User: The target is the TrmB C-terminal domain-containing transcription regulator from a Candidatus Bathyarchaeota archaeon, possibly just one domain of it: MQIFSKFKEMIKGCRQEMLIAFPYISEELLMDFYQLVRLLAGKIRLCFMVCKGINENVYKTLSNIGEVKFRDKMFGGGAISDSREVLLLFSDEKGEVTAIWSDHPGLAGLAKDYFNYLWRESVA

The starting design is a 68-residue minibinder: MSKKYKKIPLKGSKPVAKDPKAKEILEALDKAETEEEQDRLIDALFDRYEETGRGKALAKAFAKEFGN

In silico complex, binder last:
Amino acid sequence: MQIFSKFKEMIKGCRQEMLIAFPYISEELLMDFYQLVRLLAGKIRLCFMVCKGINENVYKTLSNIGEVKFRDKMFGGGAISDSREVLLLFSDEKGEVTAIWSDHPGLAGLAKDYFNYLWRESVA
Amino acid sequence: MSKKYKKIPLKGSKPVAKDPKAKEILEALDKAETEEEQDRLIDALFDRYEETGRGKALAKAFAKEFGN
């Protein structure tokens, strides 16, 4: 599966909200990520759930375009758009990226419910 | 795609990229006036990030903390 191509299609198809979780991102990669997701700013509700220890610049950058909350630990990274599509990212046992994508409404809804559960317990 | 990509300009949010080609695409996106032009430029932007390895780097960063 082409992970980046799936993310592109999720951005192009997103109409209401995108819920994004990632444990960590370097400042260097932050600007790359920001340029892609800022395309949604102003019209799409963006929520970023990240681990504590992300520096202040990441918070400042992302808070310009969406809500940002922090957790102590996070199992996995990914994105959920419109309760319709979900993309999950994790390292396999060899250190390579493994991704799961689905547009099944039940799975996307379950992922969104789980995101919202964690979101309620996260700190701004 | 029927989705609108036009957005309110963000204060202090300008197209920034180390890659000159990606920067040109981002600047063109800020000026695009039709959905067809926006869609084409988004495709071009993502293709360029894939060509330069930035797409893989982003995926690895998102996944790296998962396996720790």

How does it sit?

Model: All structures and binding outcomes here are computed, not measured. The binder's second helix lays L45, F46 and Y49 against a hydrophobic patch around target F4 and L36. Its third helix sets L58 and F62 against target F33, with A63 by the strand carrying target L89. Binder D30, D39, D43 and R54 form salt bridges.

User: In the first trial, does K7Y+L29D+F62G retain less affinity than the starting design?

Model: Yes, far less is predicted. Binder F62 packs against target I20, F22, F33 and L89, whereas glycine offers only a backbone hydrogen bond to G77. Positions 7 and 29 make little contact either way, so the missing ring is the likeliest cause, though it isn't tested alone.

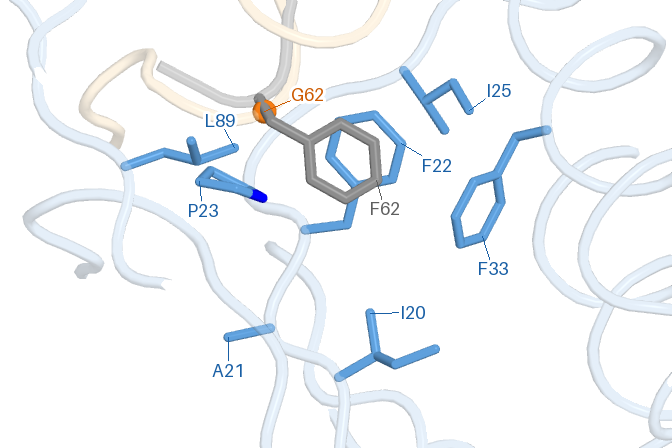
F62G near target I20, F22, F33 and L89, with the old side chain gray, the new orange and the target blue. In every panel, a dashed line is a polar contact in that particular model; the text counts only contacts that most of the models share.

User: Consider G55A. Does it raise, lower or preserve binding?

Model: It raises predicted binding. Glycine only grazes target F4, while alanine packs against it. The methyl group probably fills a small gap and may also steady the third helix. G55A enters the working design.

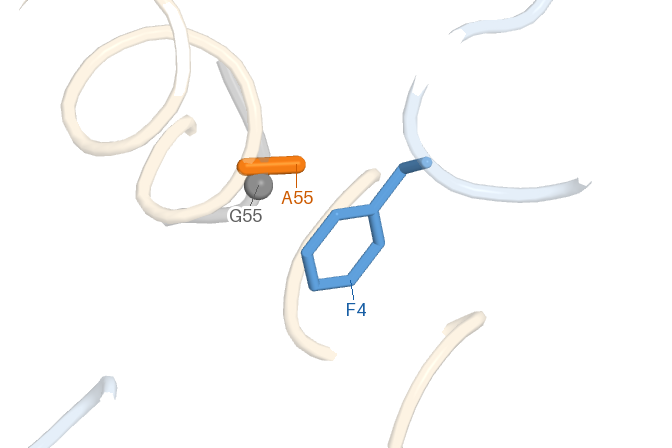
G55A beside target F4.

User: Up, down or flat: binding after I8L+L29I+A63V?

Model: Flat, as modelled. Binder I29 gains packing on target L39, but position 8 loosens from R38 and A41. Valine at 63 keeps alanine's hydrophobic neighbors and loses its backbone hydrogen bond with target S91. These changes may cancel, and none is kept.

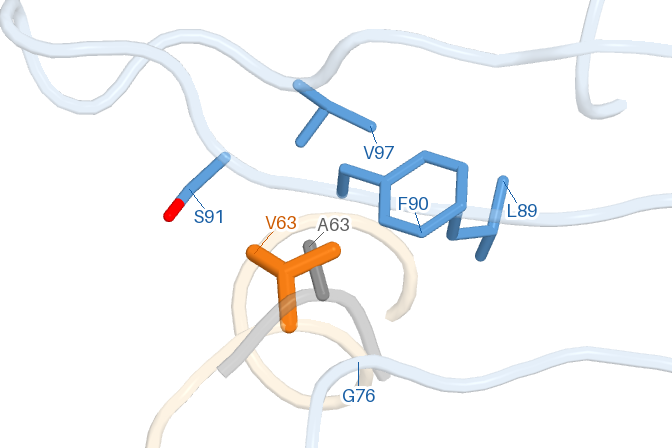
A63V near target L89, F90, S91 and V97.

User: Does M1S+S2L+G67A leave binding better or worse than the working design's?

Model: Better, by prediction. Positions 1 and 2 have no steady target contact before or after. Alanine at 67 packs on target K73, which glycine only brushes, while binder F66 gains target I54 and binder N68 a backbone hydrogen bond with D72. A better-seated C-terminal strand is plausible, but no substitution is isolated. All three are carried forward.

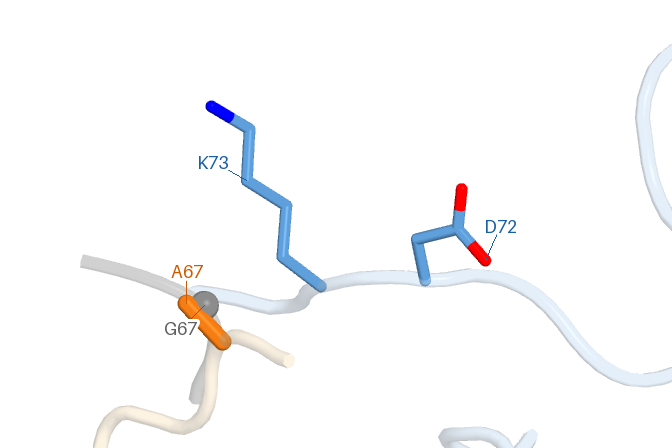
G67A beside target D72 and K73.

User: Does T34S affect binding?

Model: It isn't predicted to. The pose shifts, but neither threonine nor serine at this loop position holds a contact with the target. The working design keeps threonine.

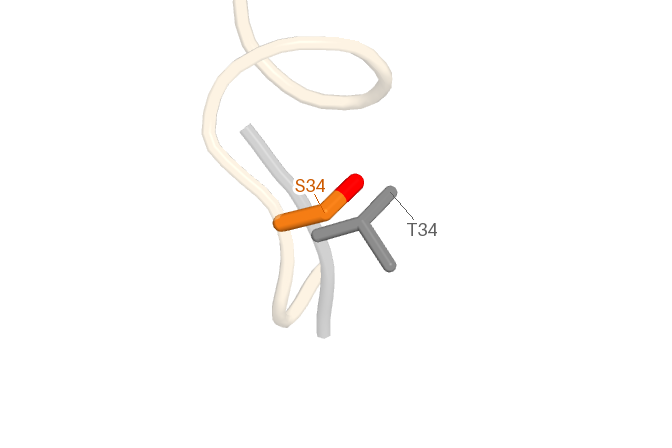
T34S, with no target residue close enough to draw.

User: Is D43F+R54Y+K64L likely to be harmful?

Model: Yes, predicted binding falls sharply, and no reliable pose emerges. The substitutions remove binder D43's salt bridges to target K8 and K12, R54's to target D32, and the K64 side chain lying on target Y24. Trading three charges for hydrophobic groups may be too much, but the blame can't be divided.

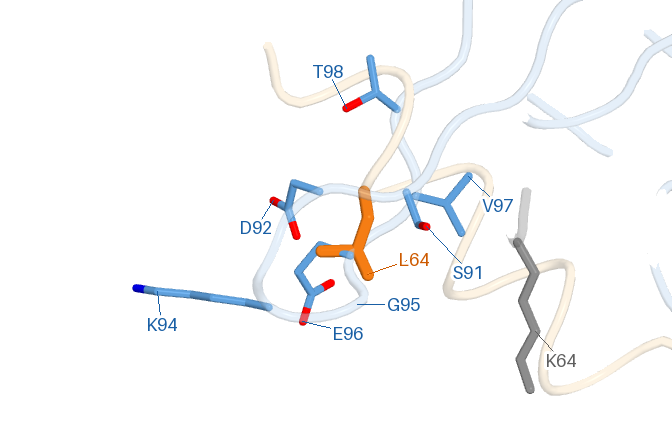
K64L laid onto the earlier design's pose, near target S91, D92 and V97.

User: Does L45E retain less affinity than the working design?

Model: Yes, much less is expected. Leucine in the second helix packs on target L36, while glutamate leaves it for L39. Binder Y49 and R54 also lose contacts with target D32. A carboxylate is costly to strip of water, so it probably suits this oily patch poorly.

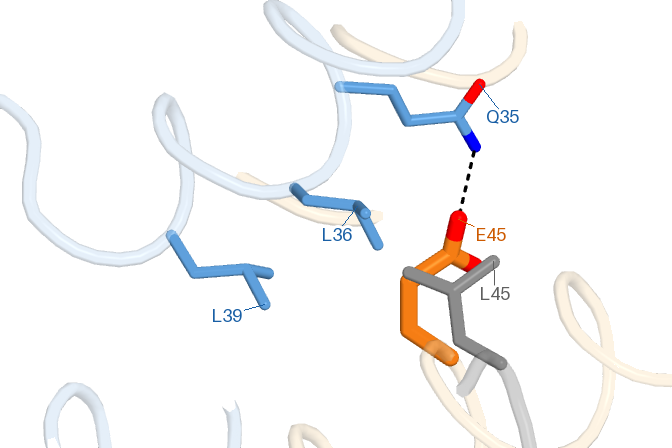
L45E near target Q35, L36 and L39.

User: Consider Y49I. Does it raise, lower or preserve binding?

Model: It lowers predicted binding greatly. Tyrosine spans target F4, D32 and L36 and hydrogen-bonds to D32's backbone. Isoleucine keeps only F4, and the pose shifts. Hydrophobicity alone seems insufficient here without the ring's reach or its hydroxyl.

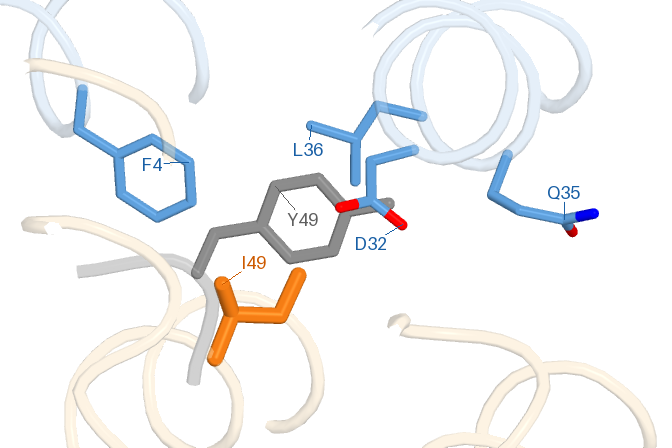
Y49I near target F4, D32 and L36.

User: Up, down or flat after L2A+L10I+A61V?

Model: Far down, in the prediction. The pose shifts: position 10 moves from target R38 to E28 and L29, position 61 moves from Y24 to L29, and binder L58 loses target F33. Position 2 stays out of contact. Branched valine may sit poorly in the third helix, but the contacts don't identify a cause.

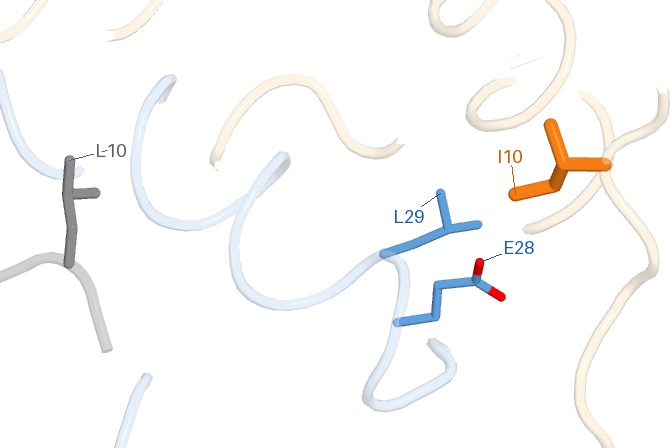
L10I near target E28 and L29, with the old binder laid onto the new pose.

User: Does E65Y leave binding better or worse?

Model: Neither; predicted binding is about equal. Both side chains pack on target F75 from the binder's strand, and neighboring binder F66 loses target P23 and I54. The ring brings no evident net benefit, so glutamate stays.

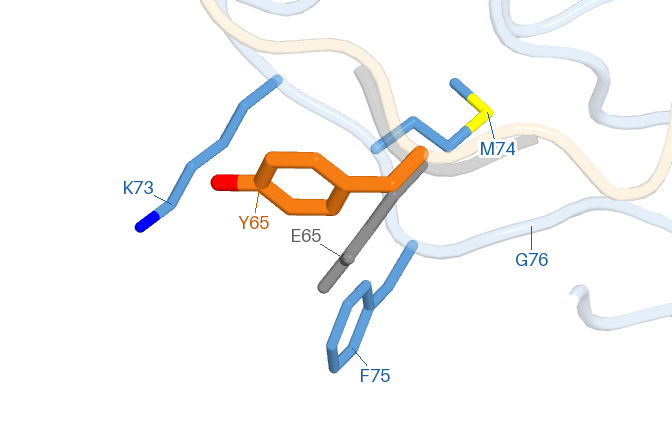
E65Y beside target M74 and F75.

User: Does E50T affect binding?

Model: Not appreciably, as modelled. Glutamate packs on target M1 and F4 and hydrogen-bonds to M1's backbone, while the shorter threonine hardly reaches either. Those contacts apparently contribute little. The working design is unchanged.

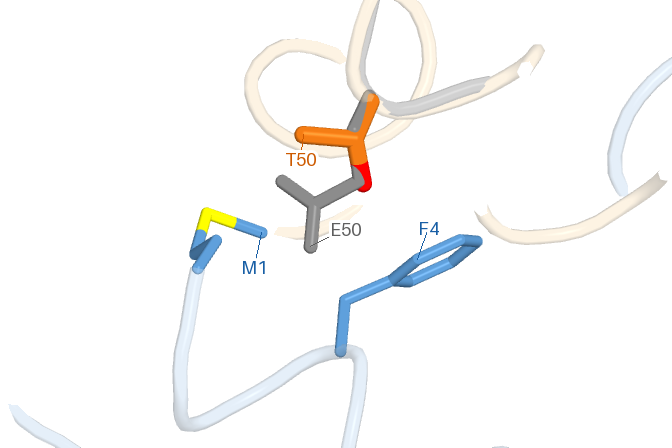
E50T near target M1 and F4.

User: Is R54F likely to be harmful?

Model: No, it is predicted to be neutral. Arginine's salt bridge with target D32 disappears, but phenylalanine packs against target F4, L29, D32, F33 and L36. The new hydrophobic contact may offset the lost charge pair. Arginine stays.

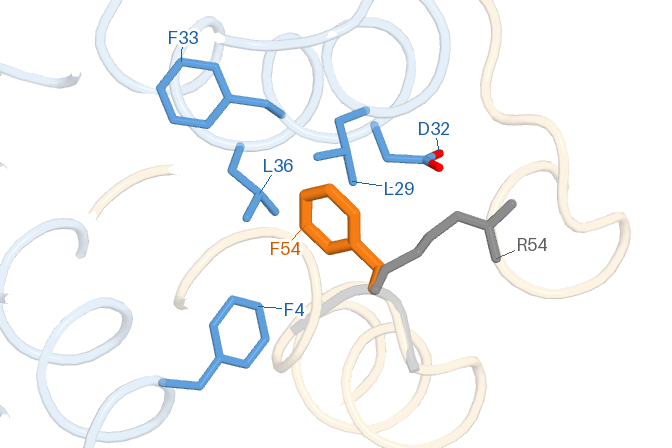
R54F among target F4, L29, D32, F33 and L36.

User: Does P9V+L10I+F62I retain less affinity?

Model: Yes, less is predicted. Binder V9 only skims the target, and position 10 loses target R38. Isoleucine at 62 touches target F22, G77 and L89 but gives up I20 and F33. The pose shifts, and binder K64 and F66 lose backbone hydrogen bonds. Poorer filling of the pocket at 62 could contribute.

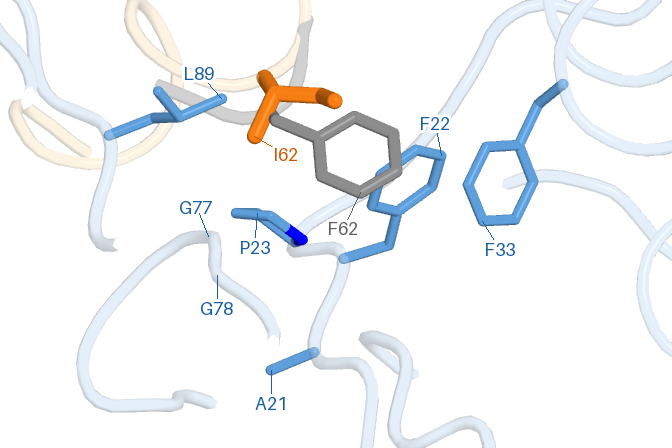
F62I near target F22, F33, G77 and L89.

User: Consider L10I+I42V+F46G. Does it raise, lower or preserve binding?

Model: It lowers modelled binding severely. Binder F46 covers target F4, F7, K8 and L36, a surface glycine can scarcely reach, and glycine also tends to loosen helices. Valine at 42 keeps target K12, while position 10 moves to M31 and Y34. F46G is the main suspect, though not isolated.

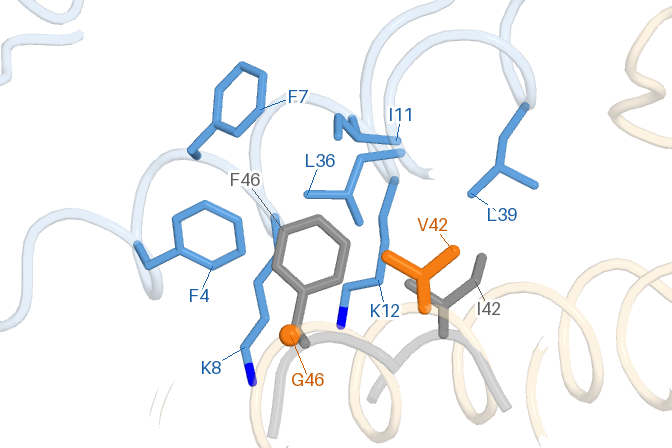
F46G and I42V near target F4, F7, K8, K12 and L36.

User: Up, down or flat after K14L+D43Q+A63S?

Model: Down, by prediction. Glutamine at 43 replaces salt bridges to target K8 and K12 with a hydrogen bond and packing on K8 alone. Serine at 63 adds a hydrogen bond to target S91, binder L14 gains target E27, and the pose shifts. Losing the negative charge beside two lysines may outweigh those gains.

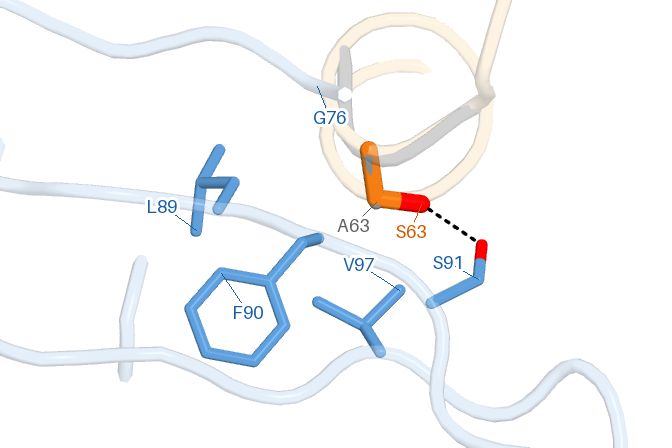
A63S near target L89, F90, S91 and V97.

User: Does L2A+I8Y+A57N leave binding better or worse?

Model: Neither; it is predicted to be about the same. Binder Y8 picks up target A41, asparagine at 57 keeps alanine's contact with target L29, and position 2 remains free. These positions seem tolerant, but nothing is carried forward.

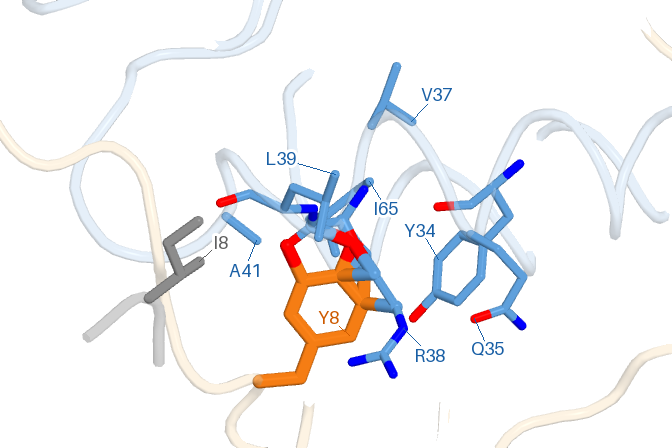
I8Y near target R38 and A41, with the old binder laid onto the new pose.

User: Does P15R+F46Y+A59R affect binding?

Model: It seems to: predicted binding weakens. Yet binder R15 gains salt bridges to target E28 and D32, R59 gains target I3, and tyrosine at 46 keeps phenylalanine's neighbors. Binder K64 does lose target Y24 and G76. A hydroxyl in the hydrophobic patch might be costly, but the contacts don't settle it.

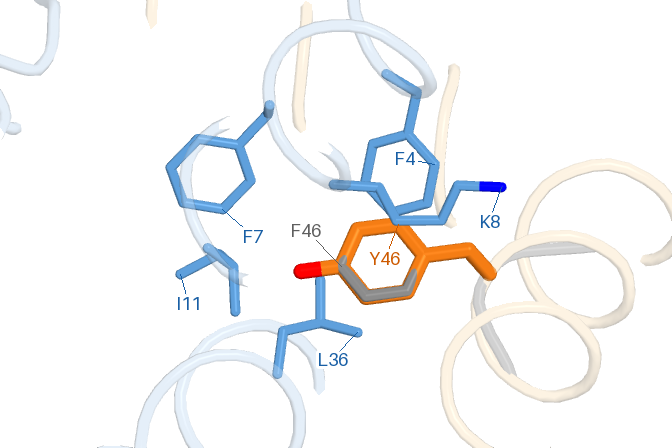
F46Y near target F4, F7, K8 and L36.

User: Is D30E+D39E+F62I likely to be harmful?

Model: Yes, the predicted loss is large. Both acidic substitutions preserve charge: binder E30 still pairs with target R38, and E39 packs on target K12. Isoleucine at 62 again loses target I20, although it keeps F33 this time. That suggests the pocket prefers a broad ring, but the longer acids could share the blame.

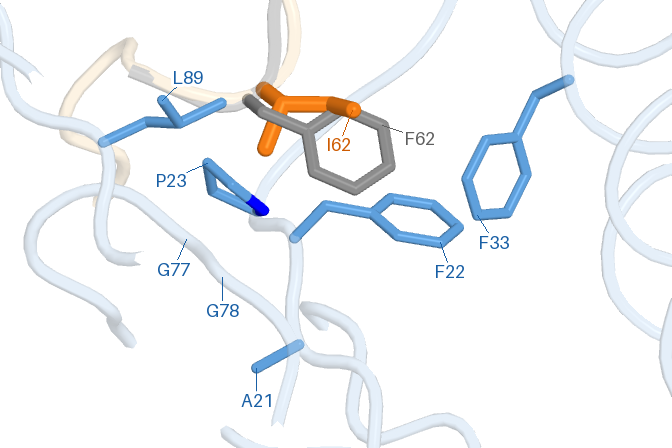
F62I near target F22, F33, G77 and L89.

User: Does E50V retain less affinity?

Model: No, it is expected to retain about the same. Valine keeps target F4 and loses M1. As with threonine, the hydrogen bond to the target's N-terminus looks dispensable. The substitution isn't kept.

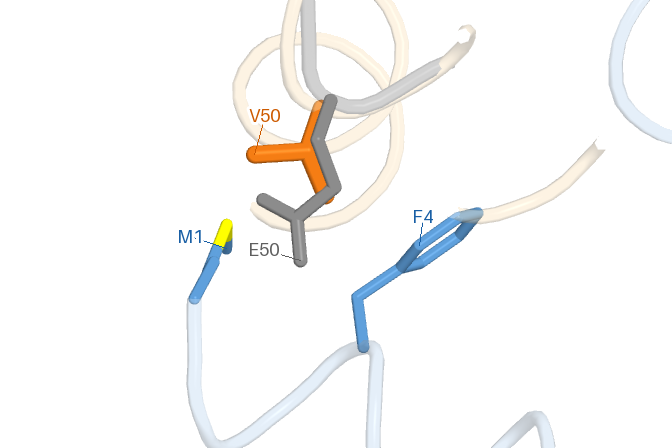
E50V near target M1 and F4.

User: Which design comes out best?

Model: The one carrying M1S+S2L+G55A+G67A, which has a confidently modelled interface and far better predicted binding than the start: SLKKYKKIPLKGSKPVAKDPKAKEILEALDKAETEEEQDRLIDALFDRYEETGRAKALAKAFAKEFAN

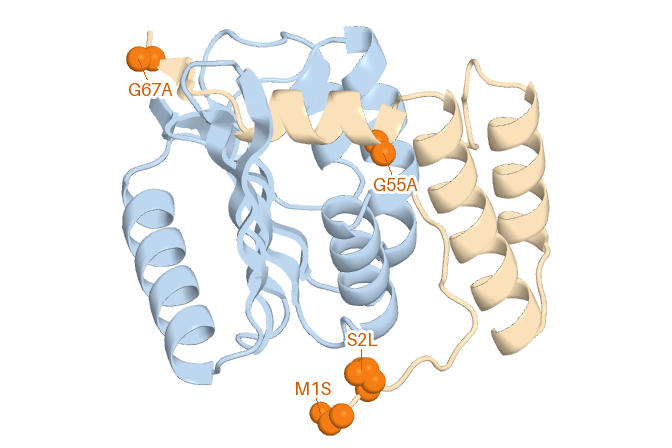
The final complex, with the target pale blue, the binder pale orange and side chains that differ from the start as orange spheres.

User: What does this target want from a binder?

Model: The predictions favor hydrophobic coverage of two sites. Against target F4 and L36, they favor leucine at binder position 45, tyrosine at 49 and alanine over glycine at 55, each supported by a single substitution. Phenylalanine at 46 probably belongs there too. At the pocket of target I20, F22 and F33, they favor phenylalanine at 62, though that evidence comes from combined substitutions.

With the same caveat, they favor aspartate at binder 43 facing target K8 and K12, and a C-terminal segment containing A67 that pairs its backbone with target D72, M74 and G76. Binder positions 34, 50, 54 and 65 tolerate the single substitutions tried, so extra contacts there need not help. The predictions argue against a negative charge at 45, against shrinking the aromatics at 46, 49 and 62, and against replacing several interface charges with hydrophobic groups at once.